Scientist: The target is Immunity protein 22 from Bacillaceae: MEKQGMVSIWLGNIKTQNQLEKYVNLTYDEDGESIPSKFFVDFSIDMDETDEDFIEKAVLEEKSDNISALLEGCSYEEIILPKIRGYVNVNKLYNAVILIYNFEYEDLVNSFEDFDYITSTSYLQ

The starting antibody Fv, numbered sequentially along each chain, is: VH: QITLKESGPTLVKPTQTLTLTCTFSGFSLSWSGVRFSWIRQPPGKALEWLALIDIDDNVSNNPSLKSRLTVTKDTSKNQVVLTMTNMDPVDTATYYCARNLGFYLLAYWGQGTLVTVSS VL: DIQMTQSPSSLSTSVGDRVTITCRASQGINNRLAWYQQKPGKAPKLLIYEASRLESGVASRFSGSGSGTDFTFTISSLQPEDVATYFCQQGYSSPFTFGQGTKLEIK

In silico complex, binder last:
């Protein structure tokens, strides 16, 4: 659901940044209406509860199981990381990250193919 | 820690071209959905938004300055570069770079650099 | 370009007072409005986005409201550290223009 000050976090594996963009980014039909991306469909995310301008994502060169390395450079990492570091246990190697700010995912789908929902947390101090 | 720092000349003569560099630390320019803006502020006056660039090199310029502005980035150096041609004394200002949250929100700012345009 | 008009241009008031600053857009901008605080010699700091949402780490005495063309920024009880210039910014269409600023001082 749309929720100010919350960020929802997914980790996964994908070969390239361009493939991640295609997986996550919305597209538009002939009438200019937005079409949910495969990511939105896979995790049953309602586009009307999100703002696409508040999505950040990255592909790392090397896979990692270190949450600090995976989230390095996301907005508000200095607030997010301390809140989740002792709570989130990353048991897999990932190379991809998706964050949606001002959105709290209601845990409908924990994993789909190569992506896992990890947690939602506050990015407020 | 995300930080931004502007660098470049502090004194420019009229008609010269200004080149300012914004150097980022604490993150890679490879993050998608992250945008960078240039803003200026003449002494004692309002902020003026100049331009924005995203990871795919899509640029949005202030139309009143579009013919004078070029914004580029160098991901290997973690830098965004502003070039502004035909400088004039009215362009004297503190120039800031910023990292956006979303499309227009300026969440992280550099300290700014004062550029004086005079003979 | 969308023009943003702030009122007042300067304001002098006492610690503990309620402060109200307004911003008017030359056309409808929905809720795409931000408020910034700038202290002398410093870069601006984002306080409020989407007209009414507090940025991370911002004190609860700050608030914003409005939609469309008329927007209000409020400090419920002025503190000495709130002496600054305040700017609104529209985020509806490029160029993302700012108001001319409101200089806030303590009597």
């Amino acid at each position: 659901m749309e929720k100010q000050g919350m960020v929802s976090i997914w980790l996964g594996n994908i070969k390239t940044q361009n493939q991640l963009e295609k997986y996550v980014n919305l597209t538009y039909d002939e009438d200019g209406e937005s079409i949910p991306s495969k990511f939105f469909v896979d995790f049953s995310i309602d586009m009307d509860e999100t703002d696409e301008d508040f999505i950040e994502k990255a592909v790392l060169e090397e896979k990692s199981d270190n949450i600090s390395a995976l989230l390095e450079g996301c907005s508000y990492e200095e607030i997010i990381l301390p809140k989740i570091r002792g709570y989130v246990n990353v048991n897999k190697l990932y190379n991809a990250v998706i964050l949606i700010y001002n959105f709290e995912y209601e845990d409908l789908v924990n994993s789909f193919e190569d992506f896992d929902y990890i947690t939602s947390t506050s990015y407020l101090q | 820690q995300i930080t931004l720092k502007e660098s470049g000349p502090t004194l420019v003569k009229p008609t010269q071209t200004l080149t300012l560099t914004c150097t980022f630390s604490g993150f890679s320019l490879s993050w998608s959905g992250v945008r960078f803006s240039w803003i200026r502020q003449p002494p004692g006056k309002a902020l003026e938004w100049l331009a924005l660039i995203d990871i795919d090199d899509n640029v949005s310029n202030n139309p009143s300055l579009k013919s004078r502005l070029t914004v580029t980035k160098d991901t290997s150096k973690n830098q965004v570069v502003l070039t502004m041609t035909n400088m004039d004394p009215v362009d004297t200002a503190t120039y800031y770079c910023a990292r956006n949250l979303g499309f227009y929100l300026l969440a992280y700012w550099g300290q700014g650099t004062l550029v004086t345009v005079s003979s | 370009d969308i023009q943003m008009t702030q009122s007042p241009s300067s304001l002098s008031t006492s610690v503990g007072d309620r402060v109200t600053i307004t911003c008017r857009a030359s056309q409808g901008i929905n809720n795409r409005l931000a408020w910034y605080q700038q202290k002398p010699g410093k870069a601006p700091k984002l306080l409020i986005y989407e007209a009414s949402r507090l940025e991370s780490g911002v004190a609860s005495r700050f608030s914003g409201s409005g939609s469309g063309t008329d927007f209000t920024f409020t400090i419920s009880s002025l503190q000495p550290e709130d002496v600054a210039t305040y700017f609104c910014q529209q985020g509806y269409s490029s160029p993302f223009t700012f108001g001319q600023g409101t200089k806030l001082e303590i009597k």

Colleague: All structures and binding effects here come from computation, not measurement.

Scientist: The start has no reliable pose, so the contacts of light-chain R53 in CDR-L2 are unknown. If the R53N mutant were made, would it lose grip?

Colleague: No, its predicted grip tightens. N53 lies against target Q4 and hydrogen-bonds to it, suggesting that a short amide suits this polar neighbour. This mutant becomes the current lead.

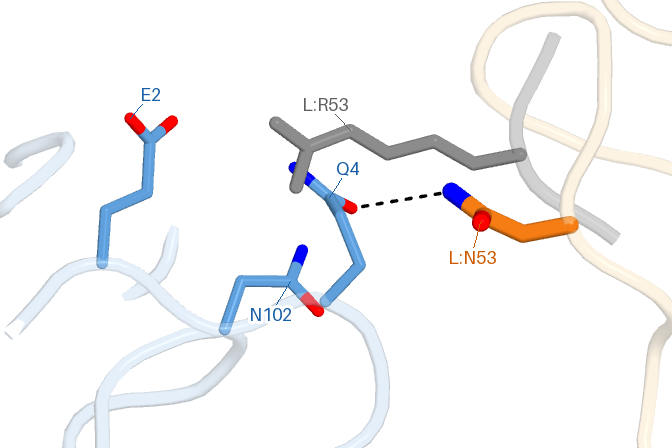
Light-chain R53N is shown with target E2, Q4 and N102, the old side chain gray, the new orange and the target blue. Here and below, any dashes link polar atoms that lie close in one sampled model; some don't hold up in repeat predictions, and the text doesn't count them.

Scientist: Heavy-chain Y108 hydrogen-bonds to target E78 and the Y76 backbone, while light-chain S56 touches target I79 and L124 and bonds to the Q125 backbone. Would Y108E with S56Y strengthen the grip?

Colleague: No, predicted binding weakens greatly, and no dependable pose remains. Glutamate may repel target E78, and tyrosine may crowd the serine's site, but their effects can't be separated.

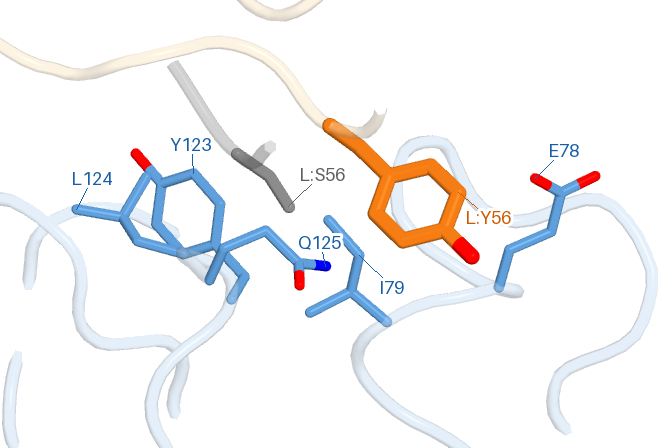
Light-chain S56Y is shown with target I79, L124 and Q125.

Scientist: Heavy-chain W31 in CDR-H1 nestles among target residues including A58, C74, V97 and L99, and bonds to the E72 backbone. Light-chain framework Y49 hydrogen-bonds to target Y123 and touches L124. Hypothetically, would W31T with Y49L make binding worse or better?

Colleague: Much worse in the prediction, with the pose uncertain. Threonine probably can't fill the tryptophan's space, and leucine lacks the tyrosine's hydroxyl; either could be responsible.

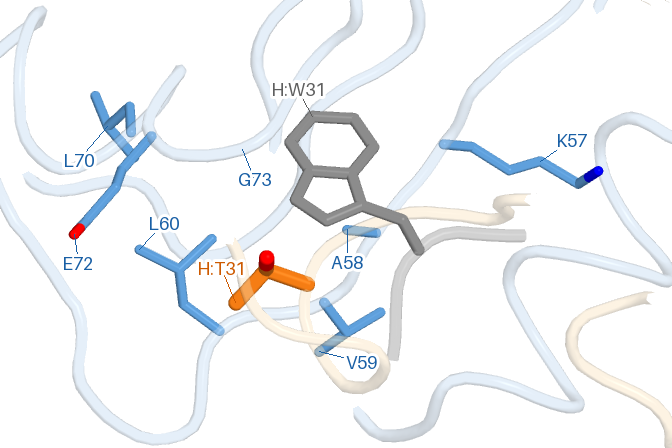
Heavy-chain W31T is shown with target K57, A58, E72 and G73.

Scientist: Heavy-chain G102 in CDR-H3 only grazes target D53 and F54. Should G102H be avoided?

Colleague: Yes, predicted binding drops. Without a trustworthy pose, there are no contacts to explain why.

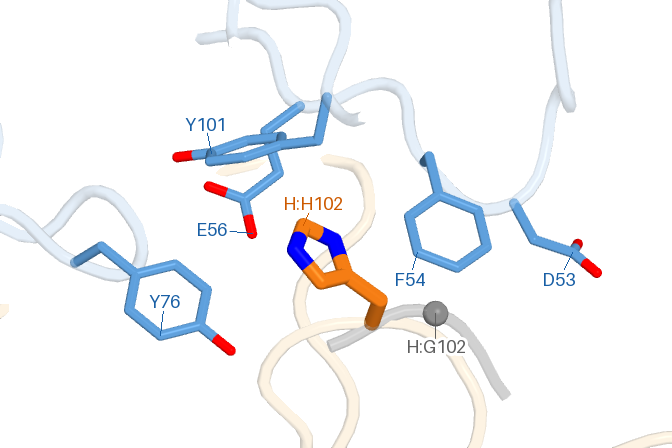
Heavy-chain G102H is shown with target D53, F54 and Y101.

Scientist: How does predicted affinity respond if that same glycine becomes isoleucine, heavy-chain G102I?

Colleague: It rises sharply, making this the current lead. The pose shifts, and I102 fits against target F54, E56, S75, Y76 and Y101, its backbone bonding to S75. Heavy-chain W31 also reaches target L71, though some contacts with G73 and E21 go. Given histidine's result, this aromatic patch seems to want aliphatic packing rather than bulk alone.

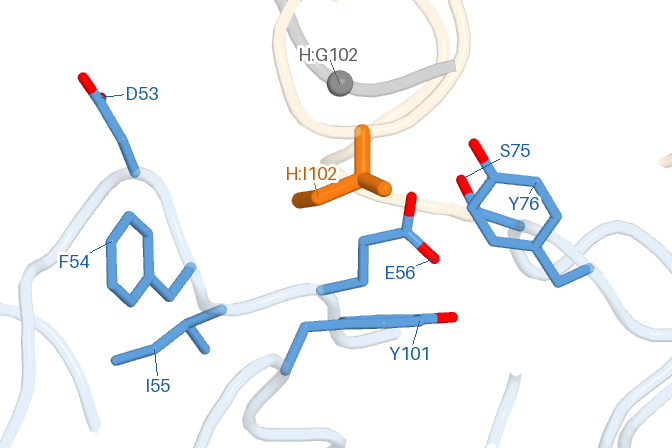
Heavy-chain G102I is shown with target F54, E56, S75, Y76 and Y101.

Scientist: While I102 occupies that patch, heavy-chain L106 has no lasting target contact, and light-chain E55 sits near the like-charged target E78. What is your estimate for I102V, L106P and E55Q together?

Colleague: They likely impair binding severely. V102 loses packing against target S75 and Y76, and proline may distort CDR-H3. Q55 removes the like-charge pairing, but any benefit is hidden in the combination.

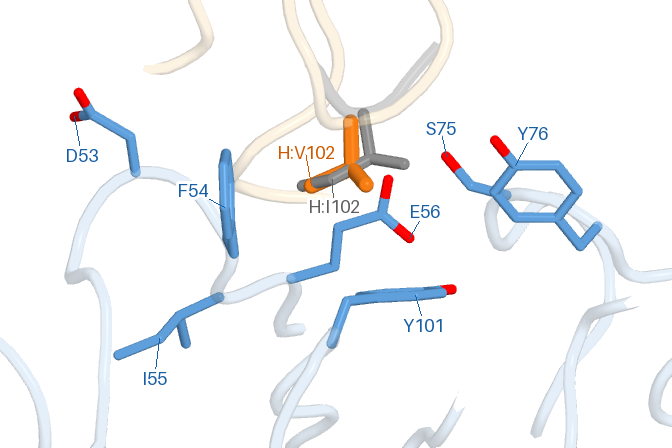
Heavy-chain I102V is shown with target F54, S75, Y76 and Y101.

Scientist: Heavy-chain W31 fills its site by target V97 and L99, and light-chain R32 in CDR-L1 rests on target F54. Would a mutant with W31M and R32F lose grip?

Colleague: Yes, its modelled grip loosens greatly, leaving no clear pose. Both mutants lacking W31 fare badly, which suggests its broad ring matters, although neither isolates it.

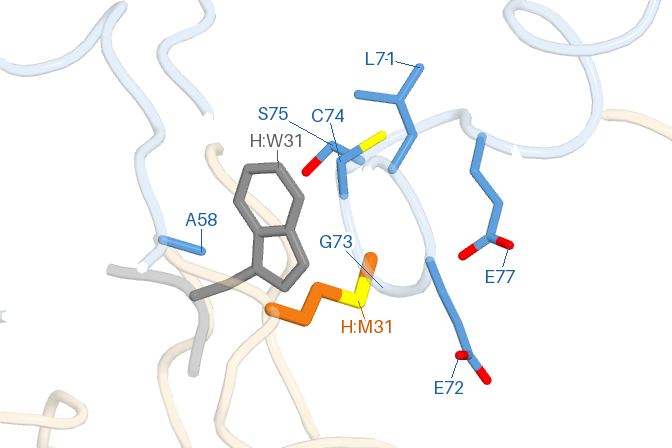
Heavy-chain W31M is shown with target A58, L71, E72 and C74.

Scientist: Heavy-chain S28 skims target E72, and heavy-chain D56 lies near the acidic target E21. Would S28G and D56S, plus light-chain R32Y beside target F54, strengthen the grip?

Colleague: No, the computed grip is far weaker. Y32 still meets target F54, but G28 and S56 make no stable contact, and CDR-H3 loses some packing on target S75 and Y101 while gaining D53. That rearrangement may be the cost, with no single change clearly to blame.

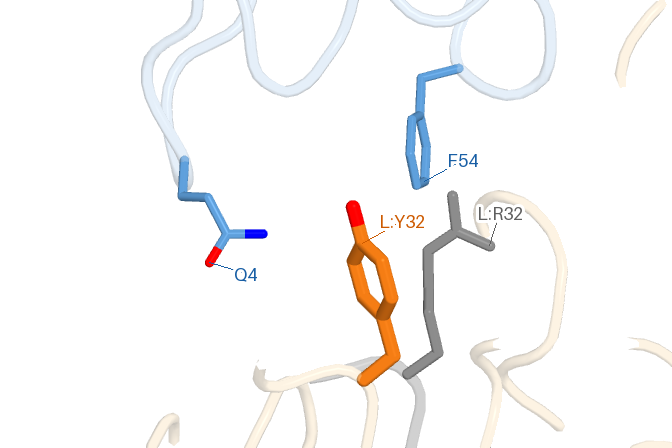
Light-chain R32Y is shown with target Q4 and F54.

Scientist: Light-chain E50 in CDR-L2 hydrogen-bonds to target N102 and Y123. Would E50V make binding worse or better?

Colleague: Far worse, by prediction. Valine can't form those bonds and keeps no regular contact, so the carboxylate appears to be an important polar anchor.

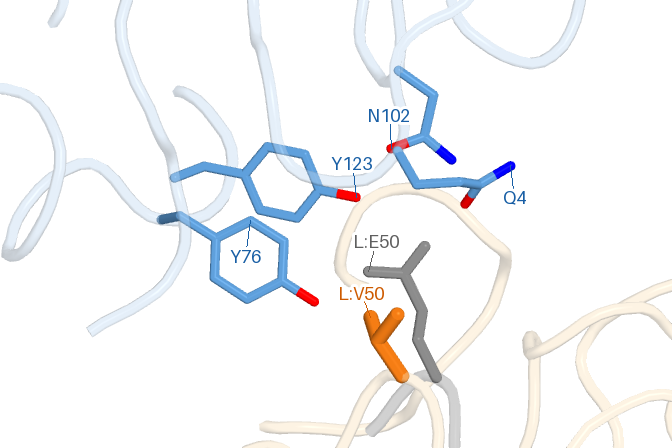
Light-chain E50V is shown with target Q4, N102 and Y123.

Scientist: Heavy-chain I55 in CDR-H2 has no consistent partner on the target. Should I55R be avoided?

Colleague: Not necessarily; it's predicted to be about neutral, and the current lead stays. R55 forms a salt bridge with target E21, perhaps only repaying the cost of taking both charges from water.

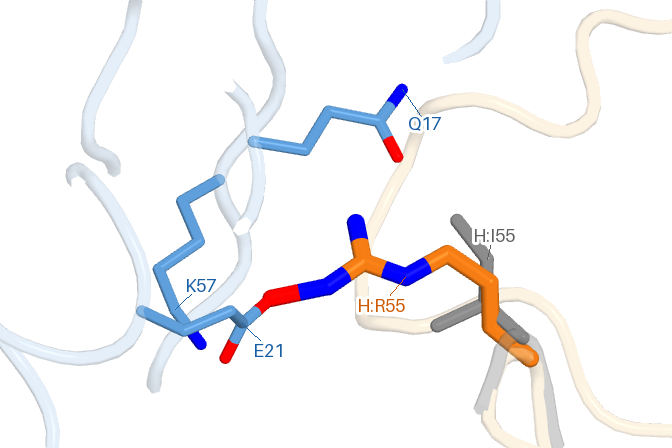
Heavy-chain I55R is shown with target Q17, E21 and K57.

Scientist: Heavy-chain R99 in CDR-H3 hydrogen-bonds to the backbone of target G73. Describe what R99L does to predicted affinity.

Colleague: It falls steeply. Leucine loses that bond and offers no replacement. The arginine may also help shape the loop, which these contacts wouldn't reveal.

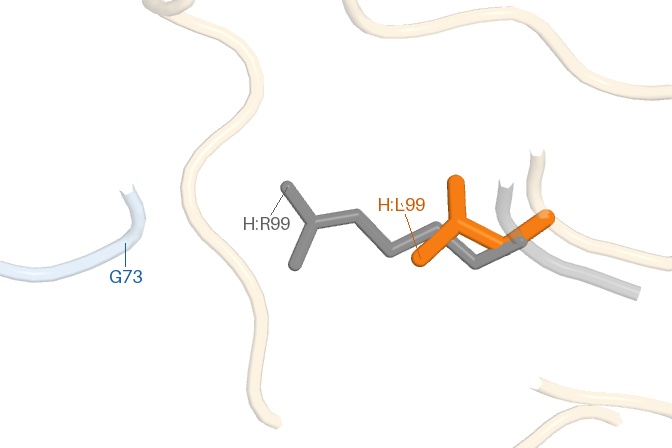
Heavy-chain R99L is shown with target G73.

Scientist: Heavy-chain L105 in CDR-H3 just brushes target Y76, and heavy-chain I55 remains unengaged. Estimate whether I55R with L105E improves, impairs or maintains binding.

Colleague: The pair likely improves it, and both changes enter the current lead. E105 hydrogen-bonds to target Y76, R55 meets target Q17 and bridges to E21, and heavy-chain F103 gains packing against target Y76 and Y123. Since I55R alone is neutral, L105E probably supplies the gain, by itself or together with the arginine.

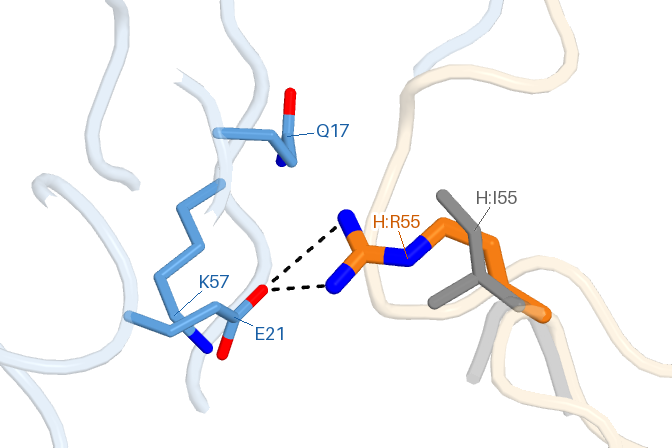
Heavy-chain I55R is shown with target Q17, E21 and K57.

Scientist: Heavy-chain L101 leans on target S75 and Y76, and heavy-chain E105 bonds to that tyrosine. Would a mutant with L101T and E105I lose grip?

Colleague: Yes, its grip is expected to loosen. T101 makes only glancing contact, I105 loses the hydrogen bond, and heavy-chain I102 slips off target Y76. Together they seem to leave that tyrosine poorly held.

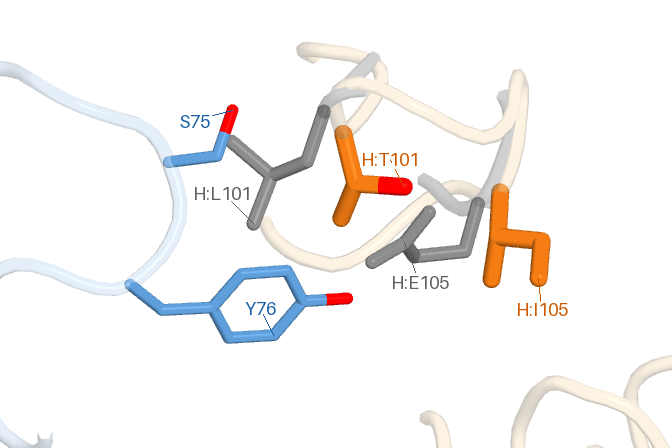
Heavy-chain L101T and E105I are shown with target S75 and Y76.

Scientist: Light-chain E55 now only grazes target Q125. Would E55Y strengthen the grip?

Colleague: No, predicted binding stays roughly where it was, so the change isn't kept. Y55 touches and hydrogen-bonds to target E78, but light-chain E50 loses its bonds to target Q4 and N102. Gains and losses across the interface plausibly cancel.

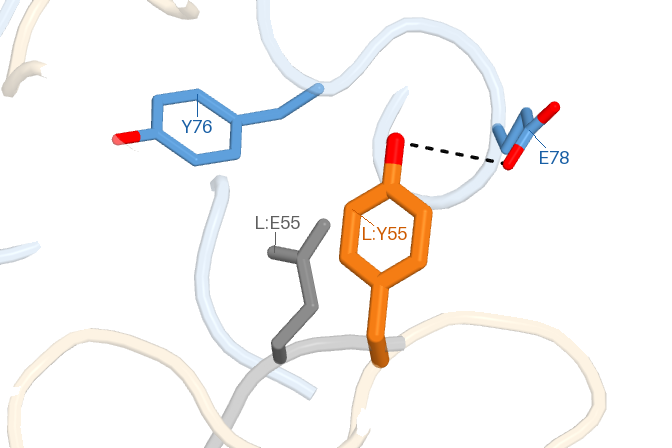
Light-chain E55Y is shown with target Y76 and E78.

Scientist: In CDR-H1, heavy-chain S28 faintly contacts target E72, S30 skims target Q17 and K57 through V59, and G33 brushes target E56. Would S28T, S30A and G33S make binding worse or better?

Colleague: Better, as modelled, and this becomes the current lead. S33 sits against target E56 and hydrogen-bonds to it, while T28 and A30 remain marginal. That bond is a plausible reason, though no mutant isolates it. Heavy-chain R99 loses its bond to target G73, hinting that its value goes beyond that contact.

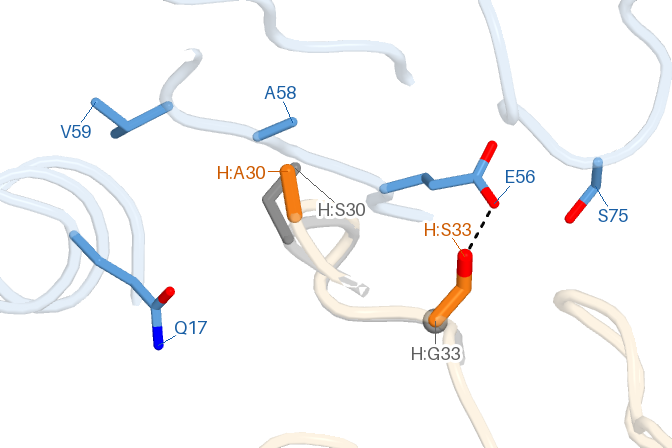
Heavy-chain S30A and G33S are shown with target Q17, E56, A58 and V59.

Scientist: Heavy-chain A30 skims that same strand, heavy-chain R55 engages target Q17 and E21, and heavy-chain I102 touches target E56, S75, Y76 and Y101. Should combining A30R, R55S and I102V be avoided?

Colleague: Yes, predicted binding drops. R30 bonds to the target backbone at A69, L70 and E72, but S55 gives up the salt bridge and V102 again misses target Y76. Those losses may outweigh the new bonds.

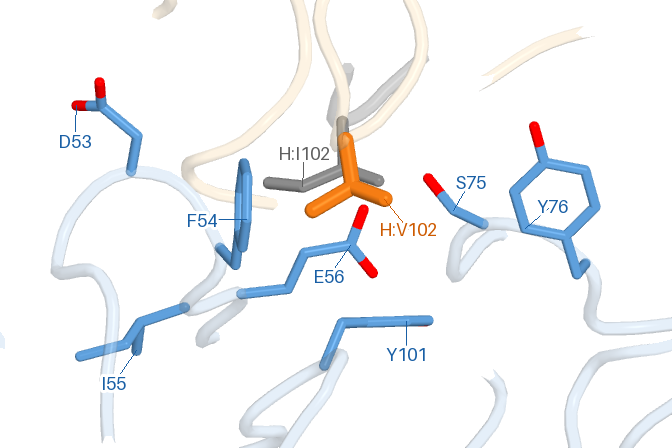
Heavy-chain I102V is shown with target F54, E56, S75, Y76 and Y101.

Scientist: Which design ranks best overall?

Colleague: The one with light-chain R53N and heavy-chain S28T, S30A, G33S, I55R, G102I and L105E. Its interface is confidently modelled, and it is predicted to bind far better than the start: VH: QITLKESGPTLVKPTQTLTLTCTFSGFTLAWSSVRFSWIRQPPGKALEWLALIDRDDNVSNNPSLKSRLTVTKDTSKNQVVLTMTNMDPVDTATYYCARNLIFYELAYWGQGTLVTVSS VL: DIQMTQSPSSLSTSVGDRVTITCRASQGINNRLAWYQQKPGKAPKLLIYEASNLESGVASRFSGSGSGTDFTFTISSLQPEDVATYFCQQGYSSPFTFGQGTKLEIK

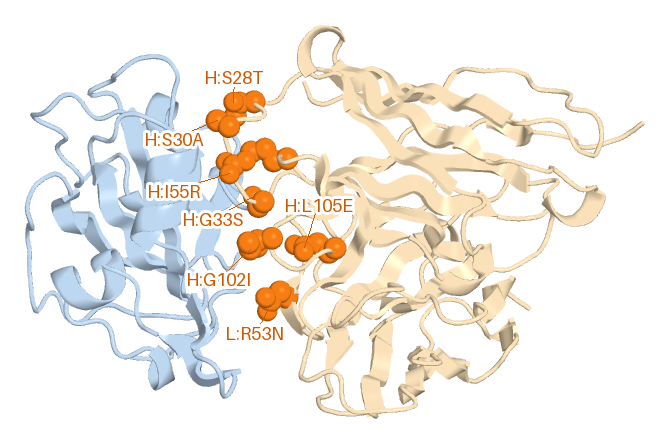
The final complex is shown with the target pale blue, the binder pale orange and side chains differing from the start as orange spheres.

Scientist: What does this target want from a binder?

Colleague: The predictions favor two packing centres. One is a large aromatic at heavy-chain 31, against target A58, L71, V97 and L99. The other is heavy-chain L101, I102 and F103, nonpolar side chains covering target S75 and the aromatics F54, Y76, Y101 and Y123, helped by light-chain Y49.

Around these, they favor polar partners: light-chain E50 for target Q4, N102 and Y123, heavy-chain E105 for target Y76, and possibly heavy-chain S33 for target E56. They also prefer asparagine to arginine at light-chain 53, which ends up against target L124.

They disfavor histidine at heavy-chain 102, leucine at heavy-chain 99 and valine at light-chain 50. Shrinking heavy-chain W31 or I102 also looks risky, though that evidence comes from combined changes. An added salt bridge or hydrogen bond does not by itself ensure better predicted binding.